Engineer: What is the target, and where does the antibody sit on it?

Analyst: It is a colicin D immunity protein domain-containing protein from Rhodococcus. The site is mostly helical, with adjoining loops, and mixes hydrophobic and charged side chains. Every structure and binding effect here is a computed prediction, not an experimental finding.

Engineer: The target sequence is: MSAIGRAAEQALIFIPTIEAFVDGRNNADVFEKAYLRLVKRTPGILEREVSEIVNGLFGDVDAYVAEDRLRGDDDLDAGQLLTCATAALVKLRQLSRDG

The starting antibody Fv is: VH: QVQLVQSGAEVKKPGASVKVSCKGSGYIFLASFVHWVRQAPGQRLEWIGEILLALRETKYNQKFKGRVTLTVDISASTAYMELSSLRSEDTAVYYCARMSDLVGLFLDIWGQGTLVTVSS VL: DVVMTQSPLSLPVTPGEPASISCRSSQSLLDDLGDNYLNWYLQKPGQSPQLLIYGASNRFSGVPDRFSGSGSGTDFTLKISRVEAEDVGVYYCMQSLQLPYTFGQGTKVEIK

The two are predicted to dock like this:
């Protein structure tokens, strides 16, 4: 199986959790916990195309701070996190179709 | 709808191997774990192992130490469990089950079970 | 391995009575984000297990509201507010925090 085919299959692991947030079924706090668990529990080495998207969004989740008074200049609010998650979802969906 | 359908009952002699199939339908098969659990007569449920289908990553209960192999045929939407060097104490009903996504970690859809009988 | 211990192992009930089943784990089932990885299953006679409760207290889709789960850490309880004839079977708790996943011994609920 090609690296493109493996990446397409791997993208499917992450799509449901991100969709739930982007579609409004989960709020940002629920998404943060779910995404951290998903990344922590996904074993093995991901193809580069998948890992770049997943690690980028991990960084965005790590920067998310729910309370305004605790949020610094480099932190994200829920709306900014939603923008990041939407961009990641578009990329993962394209990868899942390329396989 | 969403279902897991297993292969039929098997009768085996000690020392043989058995391969049980588990076909998924009604959902995106590759996006999940398939777990294998067995139940000997009158005994508790016992976890055998799991396979994360998209990565073909496996984890096994050490109790089965080298005797179990989990595989998948993506084109057939079918997971397999092979148990080798069978003993009479391996007589059990073997279930496959889907784990609800990596967040909730629960087994929400179960196959109907496959009776494996090991006798001389 | 995390040891799961259920009590009682046999629970005869009269229809309409409440039932309560205890499950204890040898280690905490809380993860670092505060969720419990304790699930309850019912295995009716001759059937595959079916999920009732996940995350200690969340009722799975389609499960009647007479079933409720509670507890945290190492001590968990499944309650049936009014037992019906269709509730007979063996109830299992299962932990899904650490591999290998492990089940309790089962509690057989039957009509007396």
């Amino acid at each position: 199986m090609s690296a493109i085919g493996r990446a397409a299959e791997q993208a499917l692991i992450f799509i449901p959790t991100i969709e739930a947030f982007v579609d409004g079924r989960n709020n940002a706090d629920v998404f943060e916990k779910a995404y951290l668990r998903l990344v922590k529990r996904t074993p093995g080495i991901l193809e580069r195309e998948v890992s770049e998207i997943v690690n980028g969004l991990f960084g965005d989740v790590d920067a998310y701070v729910a309370e305004d008074r605790l949020r610094g200049d480099d932190d994200l609010d829920a709306g900014q996190l939603l923008t990041c998650a939407t961009a990641a979802l578009v990329k993962l969906r394209q990868l899942s179709r390329d396989g | 709808q969403v279902q897991l359908v297993q292969s039929g009952a098997e009768v085996k002699k000690p020392g043989a191997s058995v391969k049980v199939s588990c076909k998924g339908s009604g959902y995106i098969f590759l996006a999940s774990f398939v777990h294998w659990v067995r139940q000997a007569p009158g005994q508790r449920l016992e976890w055998i192992g799991e396979i994360l289908l998209a990565l073909r990553e496996t984890k096994y209960n050490q109790k089965f130490k080298g005797r179990v192999t989990l595989t998948v045929d993506i084109s057939a939407s079918t997971a397999y469990m092979e148990l080798s060097s069978l003993r009479s104490e391996d007589t059990a009903v073997y279930y496959c089950a889907r784990m609800s996504d990596l967040v909730g970690l629960f087994l929400d859809i179960w196959g109907q079970g496959t009776l494996v009988t090991v006798s001389s | 391995d995390v040891v799961m211990t259920q009590s009682p192992l046999s629970l005869p009930v009269t229809p309409g009575e409440p039932a309560s089943i205890s499950c204890r784990s040898s280690q905490s089932l809380l993860d670092d984000l505060g969720d419990n990885y304790l699930n309850w299953y019912l295995q009716k006679p001759g059937q595959s297990p079916q999920l009732l409760i996940y995350g200690a207290s969340n009722r799975f889709s389609g499960v009647p509201d007479r079933f409720s789960g509670s507890g945290s850490g190492t001590d968990f309880t499944l309650k049936i507010s009014r037992v019906e004839a269709e509730d007979v079977g063996v109830y299992y708790c299962m932990q899904s925090l650490q591999l290998p996943y492990t089940f309790g011994q089962g509690t057989k609920v039957e009509i007396k």

How are the residues labelled?

Analyst: Binder residues carry HC for heavy chain or LC for light chain; the rest are the target's. Numbering is sequential along each chain.

Engineer: The first trial pairs HC V103Q in CDR-H3 with LC D32E in CDR-L1. The valine rests against Ala34, and the aspartate forms a salt bridge with Lys40. Does the pair improve binding, or is it a liability?

Analyst: Neither; it's predicted to be neutral, so the start remains the template, our running best. Glutamine only brushes Val30 and Arg37, while glutamate keeps the charge and the bridge.

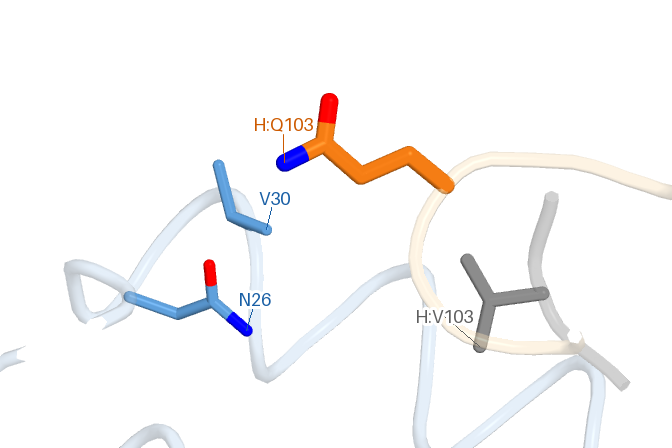
HC V103Q near target Asn26 and Val30, with the old side chain gray, the new one orange and target residues blue. These views use one predicted model apiece and draw its polar contacts as dashes; the discussion ignores those that don't recur across predictions.

Engineer: Does HC V103W, replacing that same valine against Ala34, make the association less stable?

Analyst: No, the modelled association becomes more stable, and this becomes the template. Tryptophan hydrogen-bonds to Thr17 and lies against Leu38. Its longer reach probably outweighs a lost contact between HC Leu105 and Arg41.

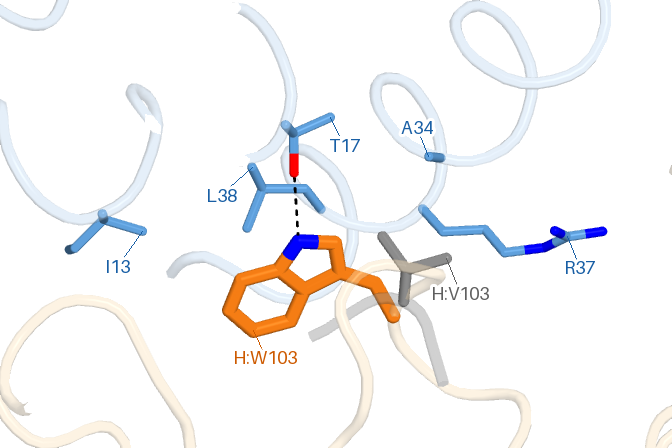
HC V103W with target Thr17, Ala34 and Leu38.

Engineer: HC Leu30 in CDR-H1 touches Glu9 and Leu12. Would HC L30M be a step backward?

Analyst: No, the prediction is more like standing still, and the template stays. Methionine only grazes Leu12, so snug packing here may be dispensable.

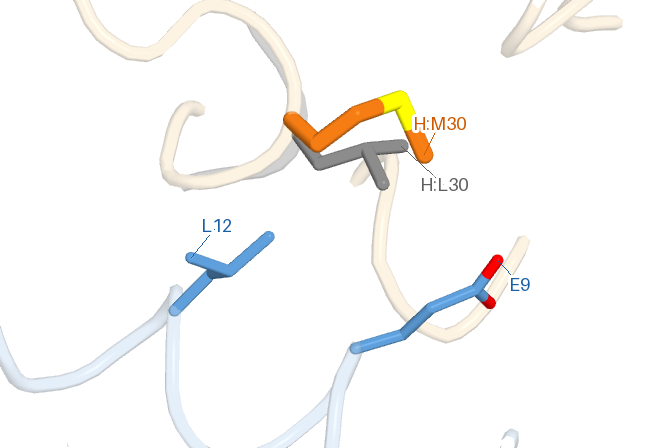
HC L30M with target Glu9 and Leu12.

Engineer: HC Asp101 in CDR-H3 skims Thr17 and Ala34. Could HC D101N cost some grip?

Analyst: No, the computed grip stays as before, as does the template. Asparagine hydrogen-bonds to the Ile13 backbone, and its own backbone bonds to Thr17. However, HC Trp103 loses Thr17 and Leu38, so gains and losses may cancel.

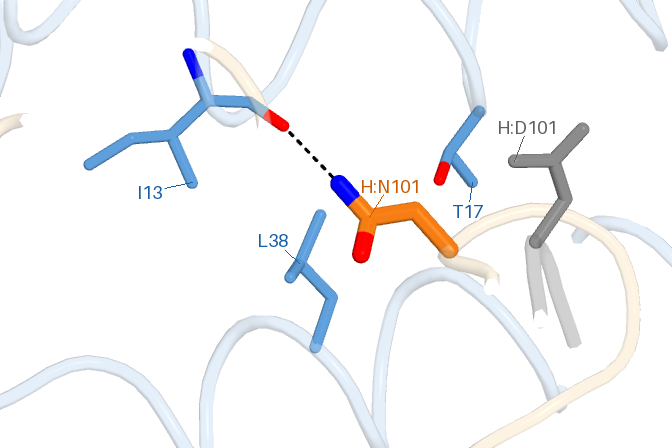
HC D101N with target Ile13, Thr17 and Leu38.

Engineer: HC L30H and LC L33E replace the leucine on Glu9 and Leu12 and a CDR-L1 leucine on Lys33 and Arg37. Do they weaken or strengthen the grip?

Analyst: They are predicted to weaken it greatly and are dropped. No reliable pose emerges, so contacts cannot explain why. Losing two hydrophobic side chains may matter, but neither substitution is isolated.

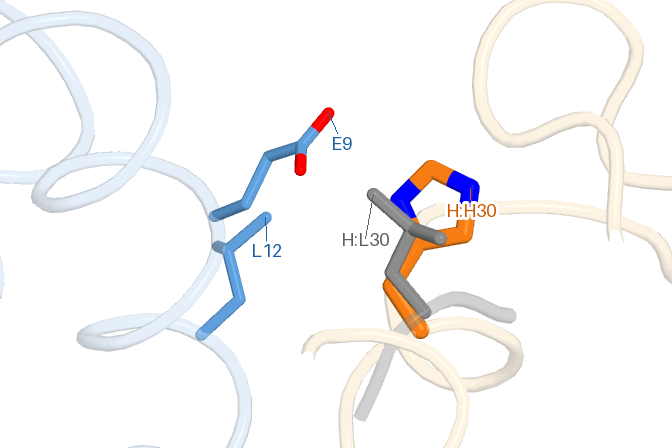
HC L30H with target Glu9 and Leu12.

Engineer: HC Leu55 in CDR-H2 nestles among Gln10, Ile13 and Pro43. Is complex formation favoured or disfavoured by HC L55R?

Analyst: Strongly disfavoured in the prediction, so leucine stays. The binder cannot be placed with confidence, but burying a charge against this largely nonpolar patch would plausibly be costly.

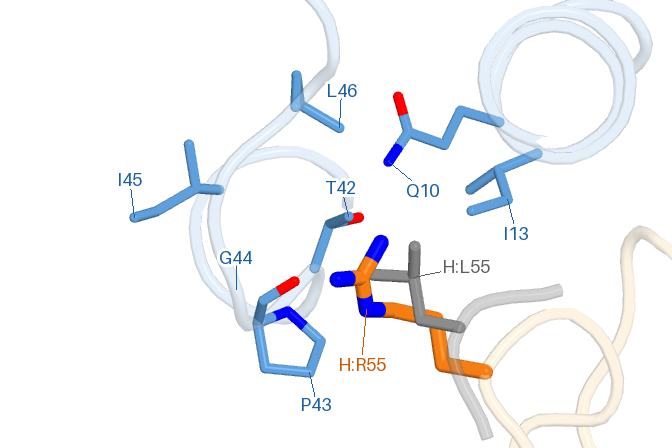
HC L55R with target Gln10, Ile13, Pro43 and Leu46.

Engineer: Nearby, HC Glu57 leans on Pro43. Does HC E57A improve binding, or is it a liability?

Analyst: It improves predicted binding and joins the template. Alanine keeps the proline contact, and HC Leu52 gains packing against Ile13 and Thr42. Glutamate has no salt bridge here, so removing it may avoid the cost of stripping water from an unpaired charge.

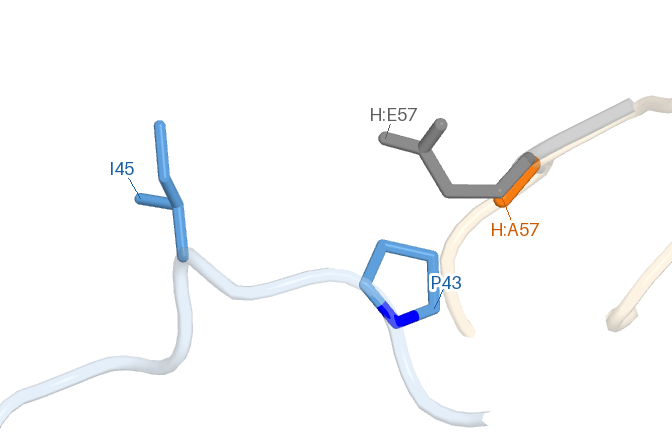
HC E57A with target Pro43 and Ile45.

Engineer: In that loop, HC Leu52 now touches Ile13 and Thr42, and HC Arg56 bridges to Glu9. Do HC L52Q and HC R56Y make the association less stable?

Analyst: Yes, it is modelled as less stable, and neither is kept. Glutamine trades packing for a hydrogen bond to Thr42, while tyrosine hardly reaches Met1 and Glu9. Either the lost packing or the lost salt bridge could be responsible.

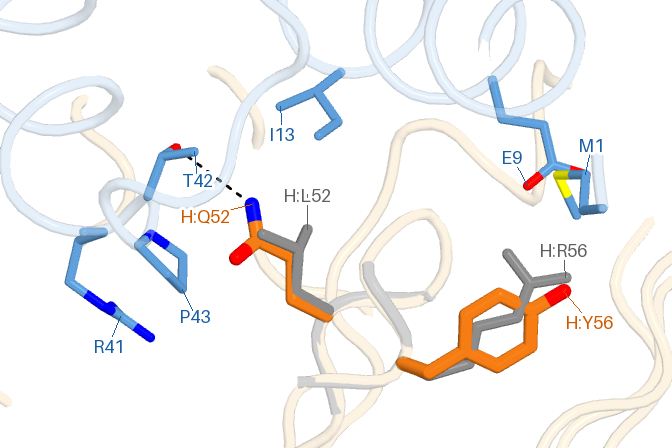
HC L52Q and HC R56Y with target Met1, Glu9, Ile13 and Thr42.

Engineer: HC Asp101 lightly touches Pro16, Thr17 and Ala34, while LC Tyr101 in CDR-L3 hydrogen-bonds to Arg41. Would HC D101L with LC Y101W be a step backward?

Analyst: No, a predicted step forward, and both enter the template. Leucine meets Leu38, and its backbone and that of HC Leu102 hydrogen-bond to Arg37. The tryptophan only grazes Arg41, and LC Asp31 loses its bridge to Arg37. A hydrophobic neighbour probably suits Leu38, though the trial cannot apportion credit.

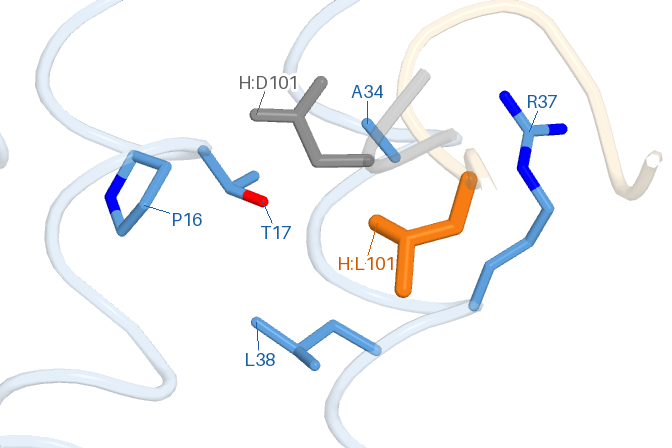
HC D101L with target Thr17, Arg37 and Leu38.

Engineer: Could HC R56E with HC L101F cost some grip? They replace the arginine paired with Glu9 and the leucine engaging Arg37 and Leu38.

Analyst: Yes, the computed grip loosens sharply, so the template stands. Phenylalanine keeps the leucine's contacts, but glutamate finds no steady partner, and neighbouring CDR-H3 residues lose Ala20 and Asn26. Reversing the charge facing Glu9 is a likely cause, although the ring's bulk may contribute.

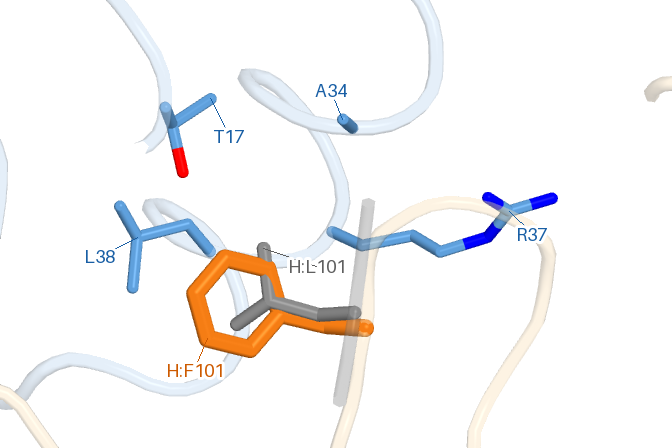
HC L101F with target Arg37 and Leu38.

Engineer: LC Tyr37 in CDR-L1 just reaches Arg37, and LC Leu99 in CDR-L3 just reaches Arg41. Do LC Y37F and LC L99I weaken or strengthen the grip?

Analyst: Neither; the expected grip is essentially unchanged, and they are not carried forward. Phenylalanine settles against Arg37, while isoleucine makes no lasting contact. LC Asp31 regains its bridge, but HC Leu101 exchanges Arg37 and Leu38 for Thr17, perhaps an even trade.

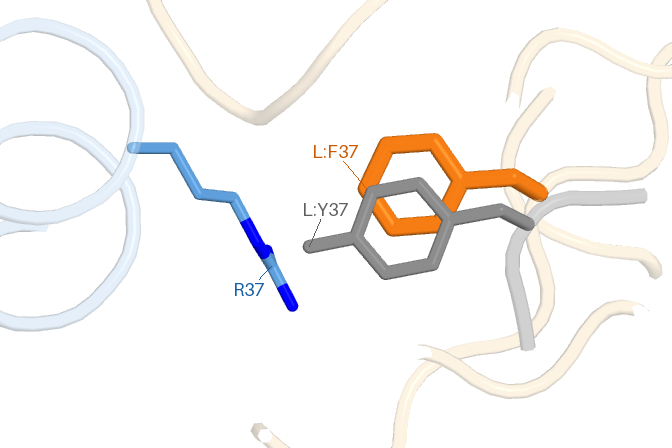
LC Y37F with target Arg37.

Engineer: In the template, HC Leu101 engages Arg37 and Leu38, and HC Trp103 now lies on Asn26 and Val30. Is complex formation favoured or disfavoured by HC L101I with HC W103V?

Analyst: Favoured, by the prediction, and this becomes the template. Isoleucine keeps the leucine's contacts and adds packing against Arg37, which also gains a hydrogen bond from the HC Gly104 backbone. Valine makes only glancing contacts. Tryptophan has already left the spot where it helped earlier, and the pair may let the loop fit Arg37 more closely.

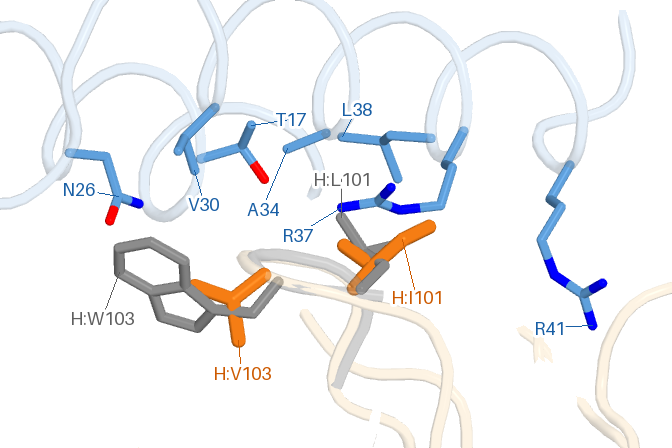
HC L101I and HC W103V with target Asn26, Val30, Arg37 and Leu38.

Engineer: HC Phe33 in CDR-H1 rests on Arg41, and LC Leu33 on Lys33. Does HC F33M with LC L33H improve binding, or is it a liability?

Analyst: It's a large predicted liability and is discarded. Both new side chains merely skim the target, HC Met99 loses Arg41, and HC Ile101 loses its hydrogen bond to Arg37. Despite gains elsewhere, packing along the long basic side chains seems important, though either substitution could dominate.

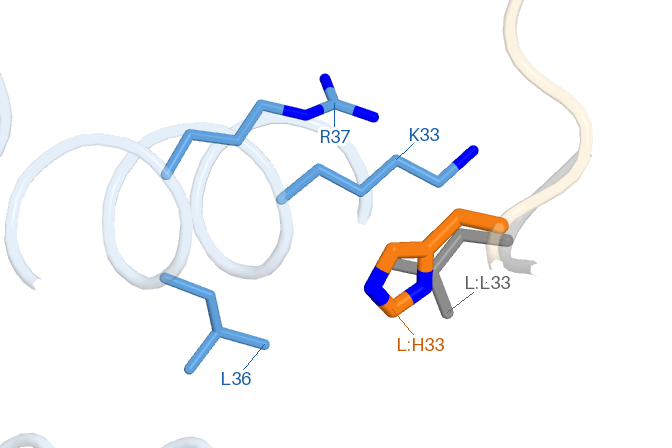
LC L33H with target Lys33, Leu36 and Arg37.

Engineer: In CDR-H2, HC Leu53 has no stable target contact and HC Ala54 touches Ile13. Do HC L53F and HC A54L make the association less stable?

Analyst: Yes, far less stable as modelled, so the template holds. Phenylalanine remains unengaged, while the new leucine reaches Glu9, Leu12 and Ile13. Yet HC Leu30 loses Glu9, HC Ala31 loses Leu12 and HC Leu55 loses Leu46. The added bulk may displace well-seated neighbours.

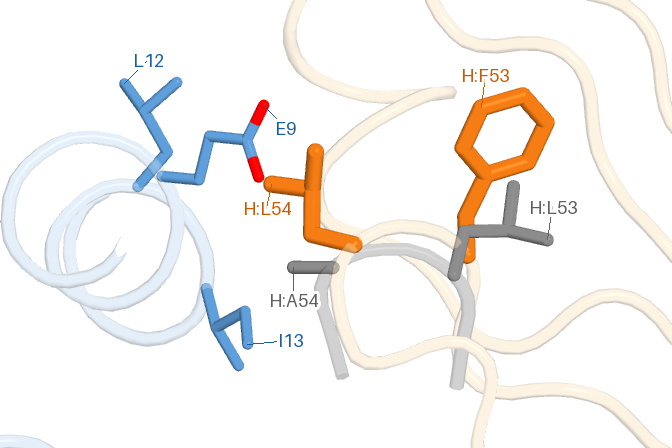
HC A54L and HC L53F with target Glu9, Leu12 and Ile13.

Engineer: LC Tyr37 now lies against Arg37. Would LC Y37W be a step backward?

Analyst: Yes, predicted binding worsens, and tyrosine stays. Tryptophan still meets Arg37, but HC Ile101 and HC Leu102 lose their backbone bonds to it. The larger ring may disturb the arginine's fit with CDR-H3.

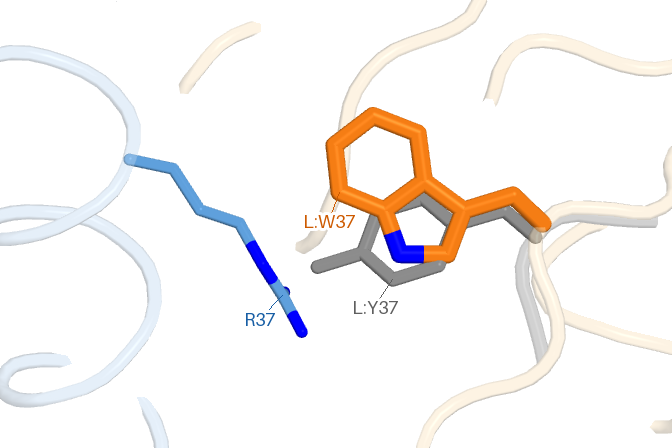
LC Y37W with target Arg37.

Engineer: HC Ile101 packs against Arg37 and Leu38, and its backbone bonds to that arginine. Could HC I101N cost some grip?

Analyst: Yes, the modelled grip loosens, so isoleucine stays. Asparagine offers only a backbone hydrogen bond to Thr17, and HC Gly104 loses Arg37. This single substitution suggests that hydrophobic packing matters here, consistent with asparagine doing no better than aspartate earlier.

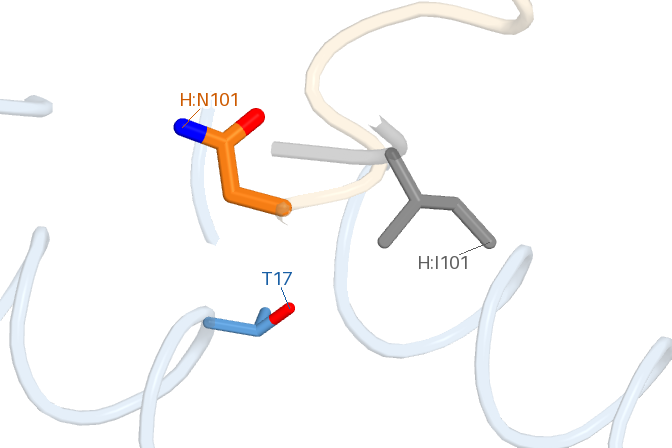
HC I101N with target Thr17.

Engineer: Which design ranks best overall?

Analyst: The one carrying HC E57A, HC D101I and LC Y101W, with HC Val103 as at the start. It is predicted to bind far better than the starting design, with a confidently modelled interface.

Its sequence is: VH: QVQLVQSGAEVKKPGASVKVSCKGSGYIFLASFVHWVRQAPGQRLEWIGEILLALRATKYNQKFKGRVTLTVDISASTAYMELSSLRSEDTAVYYCARMSILVGLFLDIWGQGTLVTVSS VL: DVVMTQSPLSLPVTPGEPASISCRSSQSLLDDLGDNYLNWYLQKPGQSPQLLIYGASNRFSGVPDRFSGSGSGTDFTLKISRVEAEDVGVYYCMQSLQLPWTFGQGTKVEIK

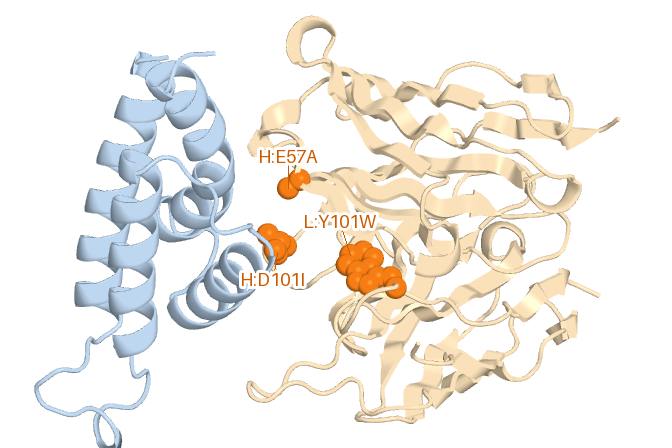
The whole complex, with the target pale blue, the binder pale orange and side chains that differ from the start as orange spheres.

Engineer: What does this target want from a binder?

Analyst: The predictions favour hydrophobic cover over Leu12, Ile13 and Pro43, from HC Leu30, HC Leu52 and especially HC Leu55. They favour small side chains alongside, as in HC Ala54 and HC Ala57, and the positive HC Arg56 facing Glu9.

Around Arg37 and Leu38, they favour an aliphatic residue at HC position 101 and a CDR-H3 backbone able to hydrogen-bond to the arginine. LC Tyr37 supplies a modest ring, LC Leu33 covers Lys33, and LC Asp35 bridges to both basic residues. Arg41 takes packing from HC Phe33 and a salt bridge from HC Glu50. The best size at HC position 103 appears to depend on its neighbours, and LC Trp101 is never assessed alone.

Single substitutions argue against arginine at HC position 55, asparagine in place of HC Ile101 and tryptophan at LC position 37. With less certain blame, paired trials warn against losing the Glu9 bridge, making the contacting leucines polar, and enlarging HC positions 53 and 54 together.